Biochemist: The target is a putative transcription regulator from a multidrug efflux pump cluster of Caballeronia sordidicola, possibly a single domain. The binder is a nanobody, numbered sequentially.

Target: MTVASPAYIERQGEPANLDDLRQHVAVQYFSNRTGRVKDMNFVVDRISTTVKMQGTLAVNDAETYVMCGVQGAGIIQAPQFMLLPHLRSGTLVEVLPQWKTRPIP

Starting nanobody: QVQLVESGGGLAQAGGSLRLSCAASGRETRAMLHAWFRQPPGKEREFVAAGINWIVVMYYADSVKGRFTISRDNAKNTVYLQMNSLKPEDTAVYYCAATNLNDAKTPWETWYWGQGTQVTVSS

In silico complex, binder last:
């Protein structure tokens, strides 16, 4: 699920499509093993698509990643079950709902 | 790399309790998220509960919150799902799952699954 905080949206606007992501910032999530940043993923017409995002903040801890998103540091992607408390409280909202992420295999 | 084996399923009455176990073997890391999913008859697999670092963060589906508890015994390398106040709607095959959050080449993309254990709750 792709989400952002209301504070982020107020400052940067809501992306309307995948092309708009070029003008947006992500919180970067990286592998401890490789140091590589995980790109955003979407399923478009049943085809997996990845998008490289801009971002100056990088984290390697899932709790910190979600909380950086809550604080408005950028757009994040995480499994829905990690986001449920924040979706219920409204501290995160879904963006790009027409472009779903790859489901858990 | 990681193998998961569920046990503890069976038949229960509504209002009863069961405890599921998930024994993990192979190379487990501190970066592992452990989860329970379930597949009710004729329905798609759904999330039940998950834990990260076991002292810090736990997640529950709304349908089980307050009734189910996920936990871990580090000495036995085993994850548990305590299911209390069981309802017929809890009838499903329960799957233990795990994924690496940050130590893998592509975090969150590789999931390990058990074979499942049947839970049946009669009214």
């Amino acid at each position: 699920m792709t989400v952002a905080s209301p504070a982020y949206i107020e400052r940067q606007g809501e992306p309307a499509n995948l092309d708009d992501l070029r003008q947006h910032v992500a919180v970067q999530y990286f592998s401890n093993r490789t140091g590589r940043v995980k790109d955003m993923n979407f399923v478009v017409d049943r085809i997996s698509t990845t998008v490289k995002m801009q971002g100056t903040l990088a984290v390697n801890d899932a709790e910190t990643y979600v909380m950086c998103g809550v604080q408005g540091a950028g757009i994040i992607q995480a499994p829905q079950f990690m986001l449920l408390p924040h979706l219920r409280s409204g501290t995160l909202v879904e963006v790009l709902p027409q472009w779903k992420t790859r489901p858990i295999p | 790399q990681v193998q998961l084996v569920e046990s503890g399923g069976g038949l229960a009455q509504a209002g009863g309790s069961l405890r599921l176990s998930c024994a993990a073997s192979g190379r487990e890391t501190r970066a592992m998220l452990h989860a329970w999913f379930r597949q009710p008859p004729g329905k798609e697999r759904e999330f039940v509960a998950a834990g990260i670092n076991w002292i810090v963060v736990m997640y529950y589906a709304d349908s089980v919150k307050g009734r189910f508890t996920i936990s871990r015994d580090n000495a036995k390398n085993t994850v548990y799902l305590q299911m209390n106040s069981l309802k017929p709607e809890d009838t499903a095959v329960y799957y233990c799952a795990a994924t690496n959050l940050n130590d893998a080449k592509t975090p969150w993309e590789t999931w390990y699954w058990g074979q499942g254990t049947q839970v049946t709750v009669s009214s």

What is the site like?

Structural biologist: It combines a hydrophobic surface around target Y29, F81, M82 and I104 with polar stretches at S31 to K38 and N60 to E63. All structures and outcomes here come from computation, not experiment.

Biochemist: Take L101G+P107I, in CDR3. Binder L101 hydrogen-bonds through its backbone to target Y29, and P107 rests on Y29 and S31.

Structural biologist: The design is a far poorer predicted binder. G101 keeps the bond, but I107 touches only Y29, and binder N102 loses its backbone bond to target N32. Adding glycine and removing proline may loosen the loop.

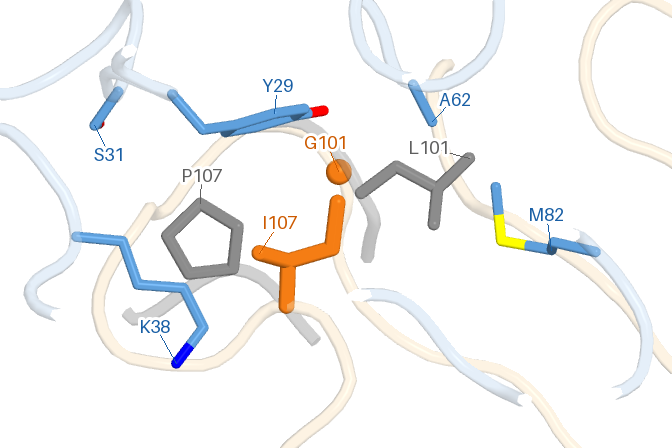
L101G+P107I near target Y29 and S31, with old side chains gray, new ones orange and target residues blue. Here and below, any dashes link polar atoms that lie close in one sampled model; the text counts only contacts that most of the models share.

Biochemist: What about Y59L+P107D? Binder Y59, in CDR2, lies against target F81 and M82.

Structural biologist: By the score, it is much inferior. L59 trades M82 for P85, and D107 only grazes Y29. A carboxylate probably covers that ring poorly.

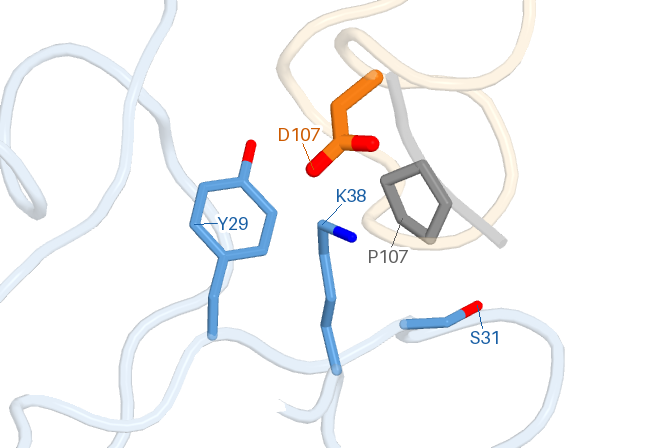
P107D beside target Y29, S31 and K38.

Biochemist: And D103Y+A104R, in CDR3? D103 brushes target S31, N32 and R33, while A104's backbone bonds to S31.

Structural biologist: This is a much poorer predicted binder, with no reliable placement. Two bulky side chains may crowd the target loop.

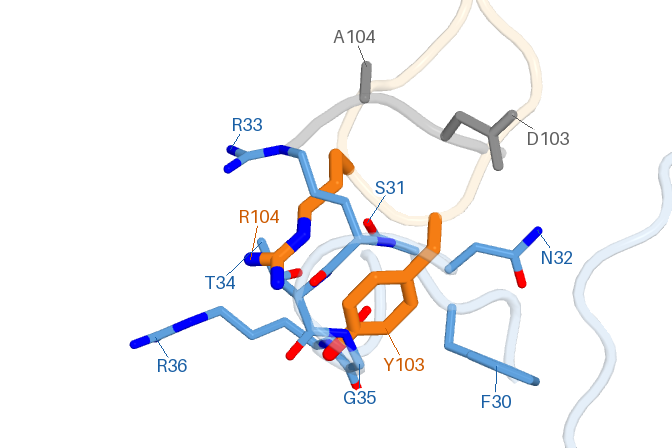
D103Y+A104R overlaid on the parent's pose, near target F30 to R36.

Biochemist: In V57S+W108E, CDR2's V57 touches target E63, and CDR3's W108 nestles among Y29, A62, Y65, A78 and P79.

Structural biologist: It scores as far inferior, and its position is uncertain. I suspect the charge replacing tryptophan in a largely nonpolar pocket, though the mutations aren't separated.

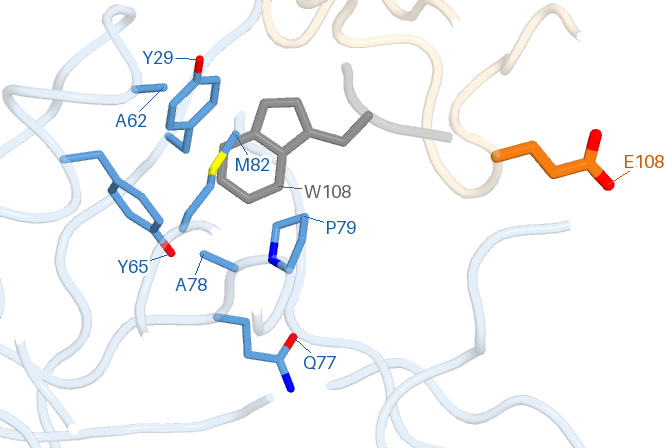
W108E overlaid on the parent's pose, among target Y29, A62, Y65 and P79.

Biochemist: How does Y59N+D103S fare, changing the contacts with target F81, M82 and the S31 loop?

Structural biologist: It is a far poorer predicted binder, without a dependable pose. Asparagine probably cannot replace the ring's hydrophobic cover.

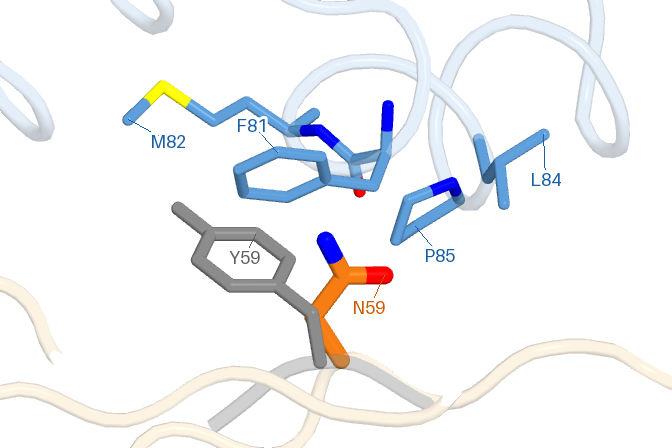
Y59N overlaid on the parent's pose, near target F81 and M82.

Biochemist: Consider V57T+L101A, at the contacts with target E63 and Y29.

Structural biologist: That is a better predicted binder and becomes the parent. T57 hydrogen-bonds to E63, and A101 retains the backbone bond to Y29. Binder N53 and N102 gain bonds to target D61, although N102 loses N32. A hydroxyl suits the acidic patch, and alanine may let CDR3 resettle, but neither mutation can claim the credit alone.

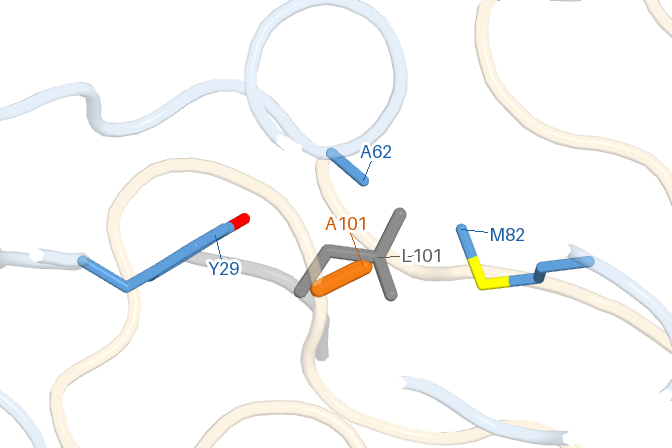
L101A near target Y29, A62 and M82.

Biochemist: What of T57Y+D103Y? T57 bonds to target E63, and in this parent D103 hydrogen-bonds with S31, N32 and N60.

Structural biologist: The score makes it far inferior, and no trustworthy pose emerges. Large rings probably fit badly in these close polar contacts.

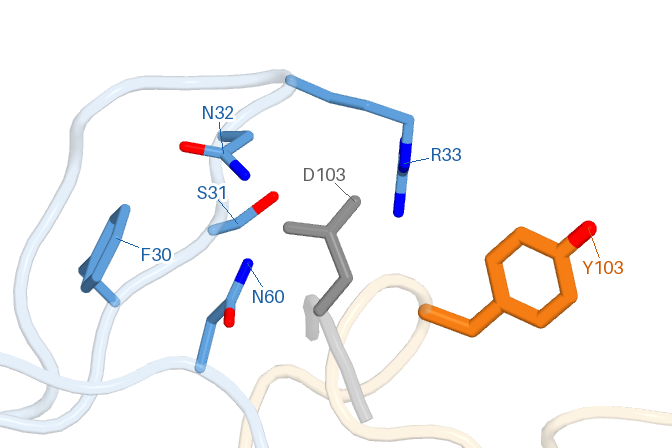
D103Y overlaid on the parent's pose, near target S31, N32 and N60.

Biochemist: Next is P107W+E109F, in CDR3. P107 now meets target Y29 and K38, while E109 skims K38 and P105.

Structural biologist: It is a much poorer predicted binder. W107 additionally reaches A62 and Y65, and F109 meets N41 and R102, but binder N53 and N102 lose their bonds to D61. The added bulk seems to cost polar contacts elsewhere.

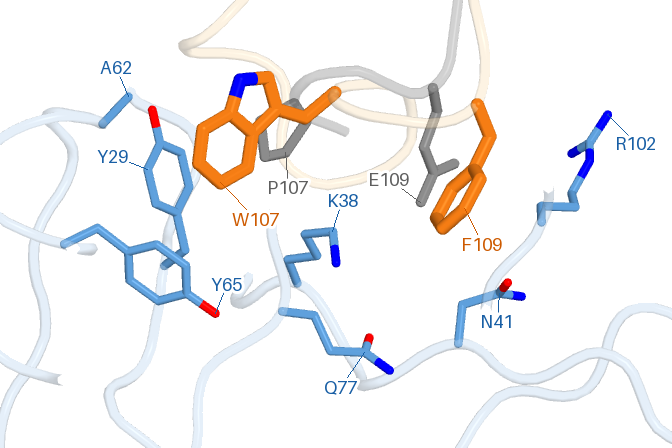
P107W+E109F among target Y29, K38, N41, Y65 and R102.

Biochemist: And N53F+D103S? CDR2's N53 bonds to target D61 and E63, and D103 to S31, N32 and N60.

Structural biologist: The result is greatly inferior by the score. F53 finds no lasting contact, S103 holds only N60, and binder N102 lets go of D61 and A62. Phenylalanine cannot donate asparagine's hydrogen bonds, and serine may be too short.

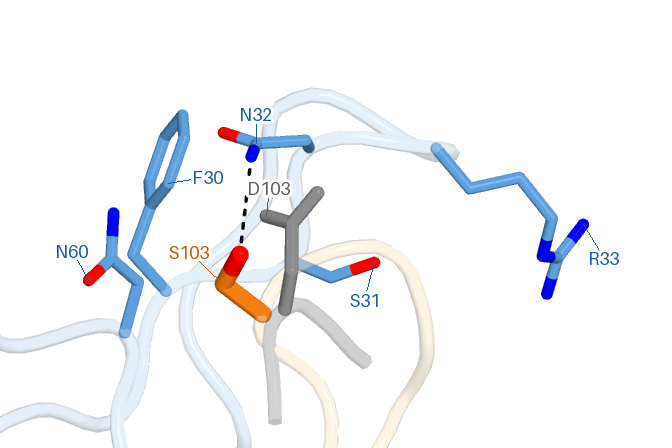
D103S beside target S31, N32 and N60.

Biochemist: With Y59S+N102L, Y59 starts on target F81 and M82, and CDR3's N102 bonds to D61 and the A62 backbone.

Structural biologist: We get a far poorer predicted binder that cannot be placed with confidence. Plausibly both are mismatched: serine facing a hydrophobic patch, leucine facing a carboxylate.

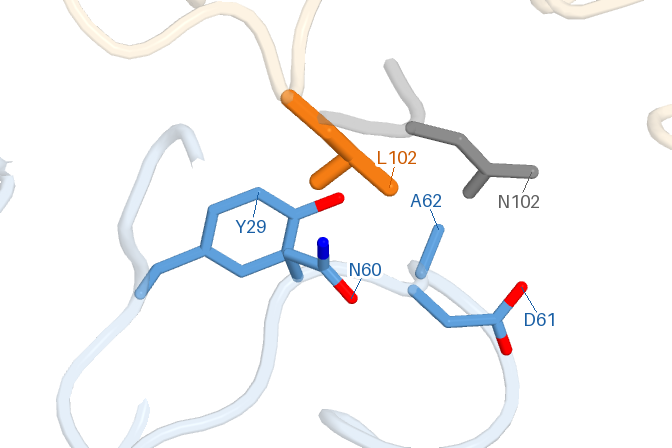
N102L overlaid on the parent's pose, near target D61 and A62.

Biochemist: What happens with T57N+K105S? T57 bonds to target E63, and CDR3's K105 lies against R36, another positive charge.

Structural biologist: This design is superior by the score and takes over as parent. N57 makes a backbone hydrogen bond with E63, while S105 sits against R36 and V37. Relieving the repulsion probably helps, though position 57 may contribute too.

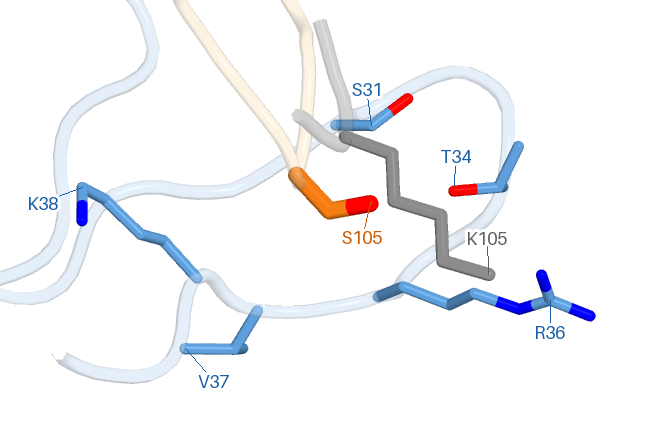
K105S beside target R36 and V37.

Biochemist: Then D103S+W111Y? D103 keeps its polar network, and CDR3's W111 covers target F81, I104 and P105.

Structural biologist: It is a much poorer predicted binder, with its pose in doubt. Shrinking both residues may weaken polar and hydrophobic contacts together.

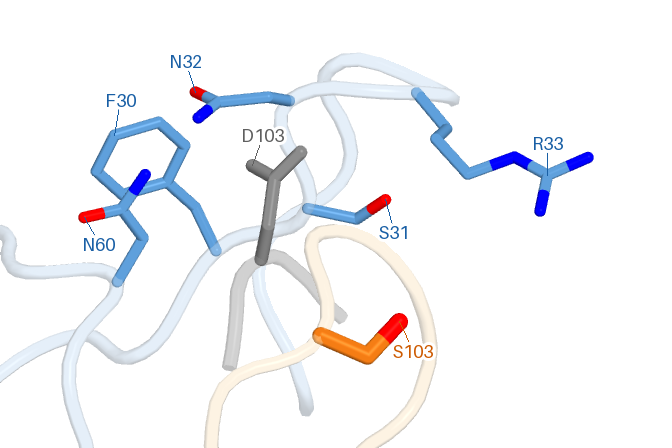
D103S near target S31, N32 and N60.

Biochemist: How about D103F+S105G, where D103 holds target S31, N32 and N60, and S105 touches R36 and V37?

Structural biologist: By the score it is far inferior. Both new residues make only glancing contact, and binder N53 and N102 lose their bonds to D61. The polar contacts appear to depend on one another.

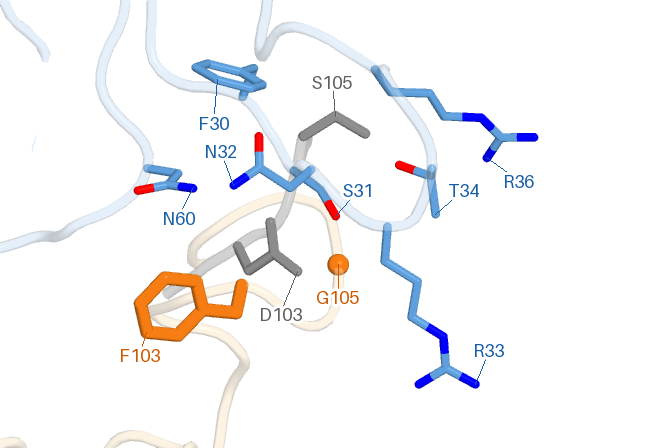
D103F+S105G near target S31, N32, R36 and N60.

Biochemist: Take Y59F+W108V. Y59 covers target F81 and M82, and W108 now contacts A62, Y65, A78, P79 and M82.

Structural biologist: The design is a far poorer predicted binder and lacks a credible pose. Valine is hydrophobic, but probably too small for tryptophan's pocket.

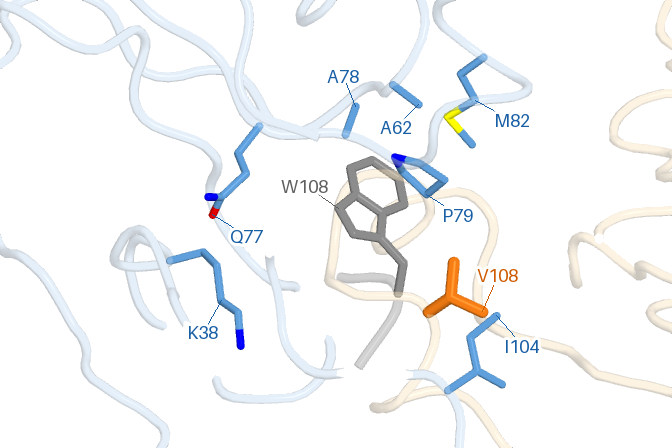
W108V among target A62, A78, P79 and M82.

Biochemist: And N57T+S105Y, at the contacts with target E63, R36 and V37?

Structural biologist: It comes out much inferior by the score. T57 bonds to E63, but Y105 merely grazes K38. The pose shifts, and binder framework R45 loses its bonds to the backbone of target I104 and P105. An earlier parent accommodates T57, so tyrosine's bulk is the likelier cause.

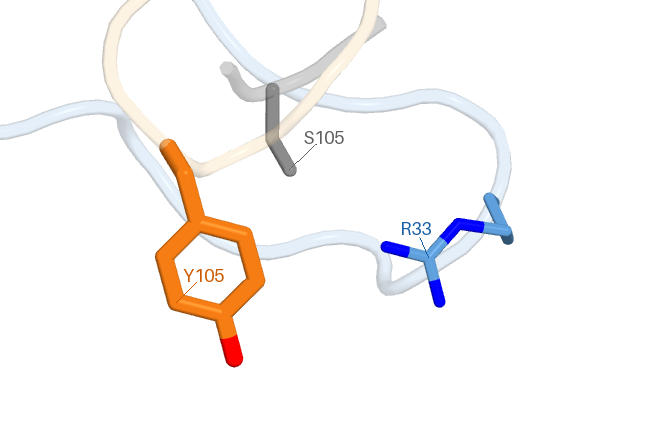
S105Y near target R33, with the parent overlaid on the new pose.

Biochemist: What about Y59F+S105N? Y59 rests on target F81 and M82, and S105 on R36 and V37.

Structural biologist: That is a much poorer predicted binder. F59 keeps both partners, N105 keeps only R36, and binder N53 packs less against target E63. Such modest changes don't explain so large a drop.

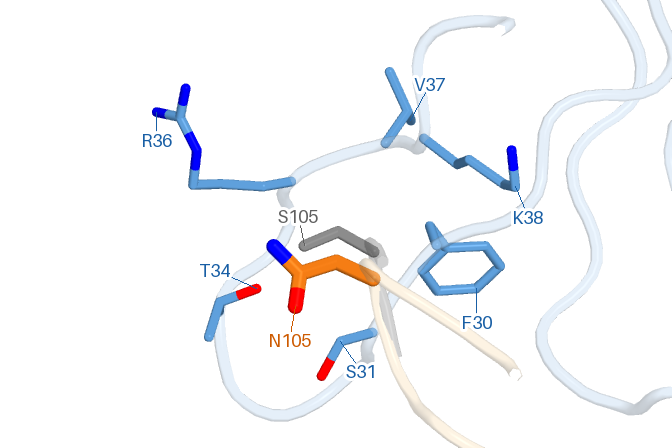
S105N near target R36 and V37.

Biochemist: Which design is best overall?

Structural biologist: The one carrying V57N+L101A+K105S relative to the start. It is a far better predicted binder, with a confidently modelled interface.

Its sequence: QVQLVESGGGLAQAGGSLRLSCAASGRETRAMLHAWFRQPPGKEREFVAAGINWIVNMYYADSVKGRFTISRDNAKNTVYLQMNSLKPEDTAVYYCAATNANDASTPWETWYWGQGTQVTVSS

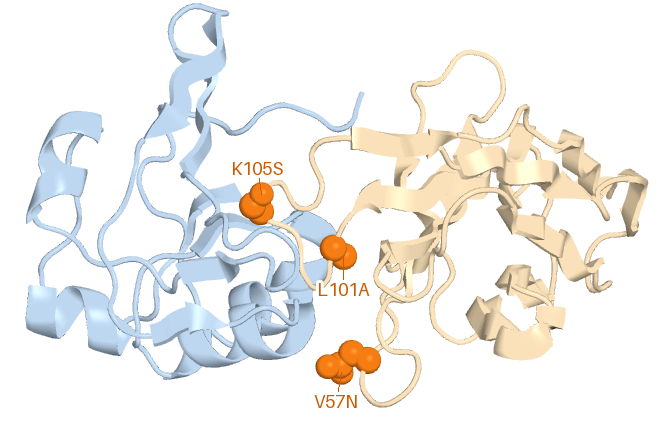
The final complex, with the target pale blue, the binder pale orange and the mutated side chains as orange spheres.

Biochemist: So what does this target want from a binder?

Structural biologist: The predictions favor aromatic cover of its hydrophobic surface: binder Y59 on target F81 and M82, W108 in the pocket by Y65 and P79, and W111 across F81 and I104. Framework F37, F47 and W113 extend that cover, while binder D62 and E109 pair with target R88 and R102.

On the polar side, they favor compact hydrogen-bonding residues: binder N53, N57 and N102 facing target D61 to E63, and D103 linking S31, N32 and N60. Alanine at 101, proline at 107 and serine at 105, beside target R36, complete the preferred CDR3.

They argue against shrinking the aromatics, putting large rings at the polar positions or at 107, and probably a positive charge at 105. Since every design pairs two mutations, these single-position preferences remain inferences.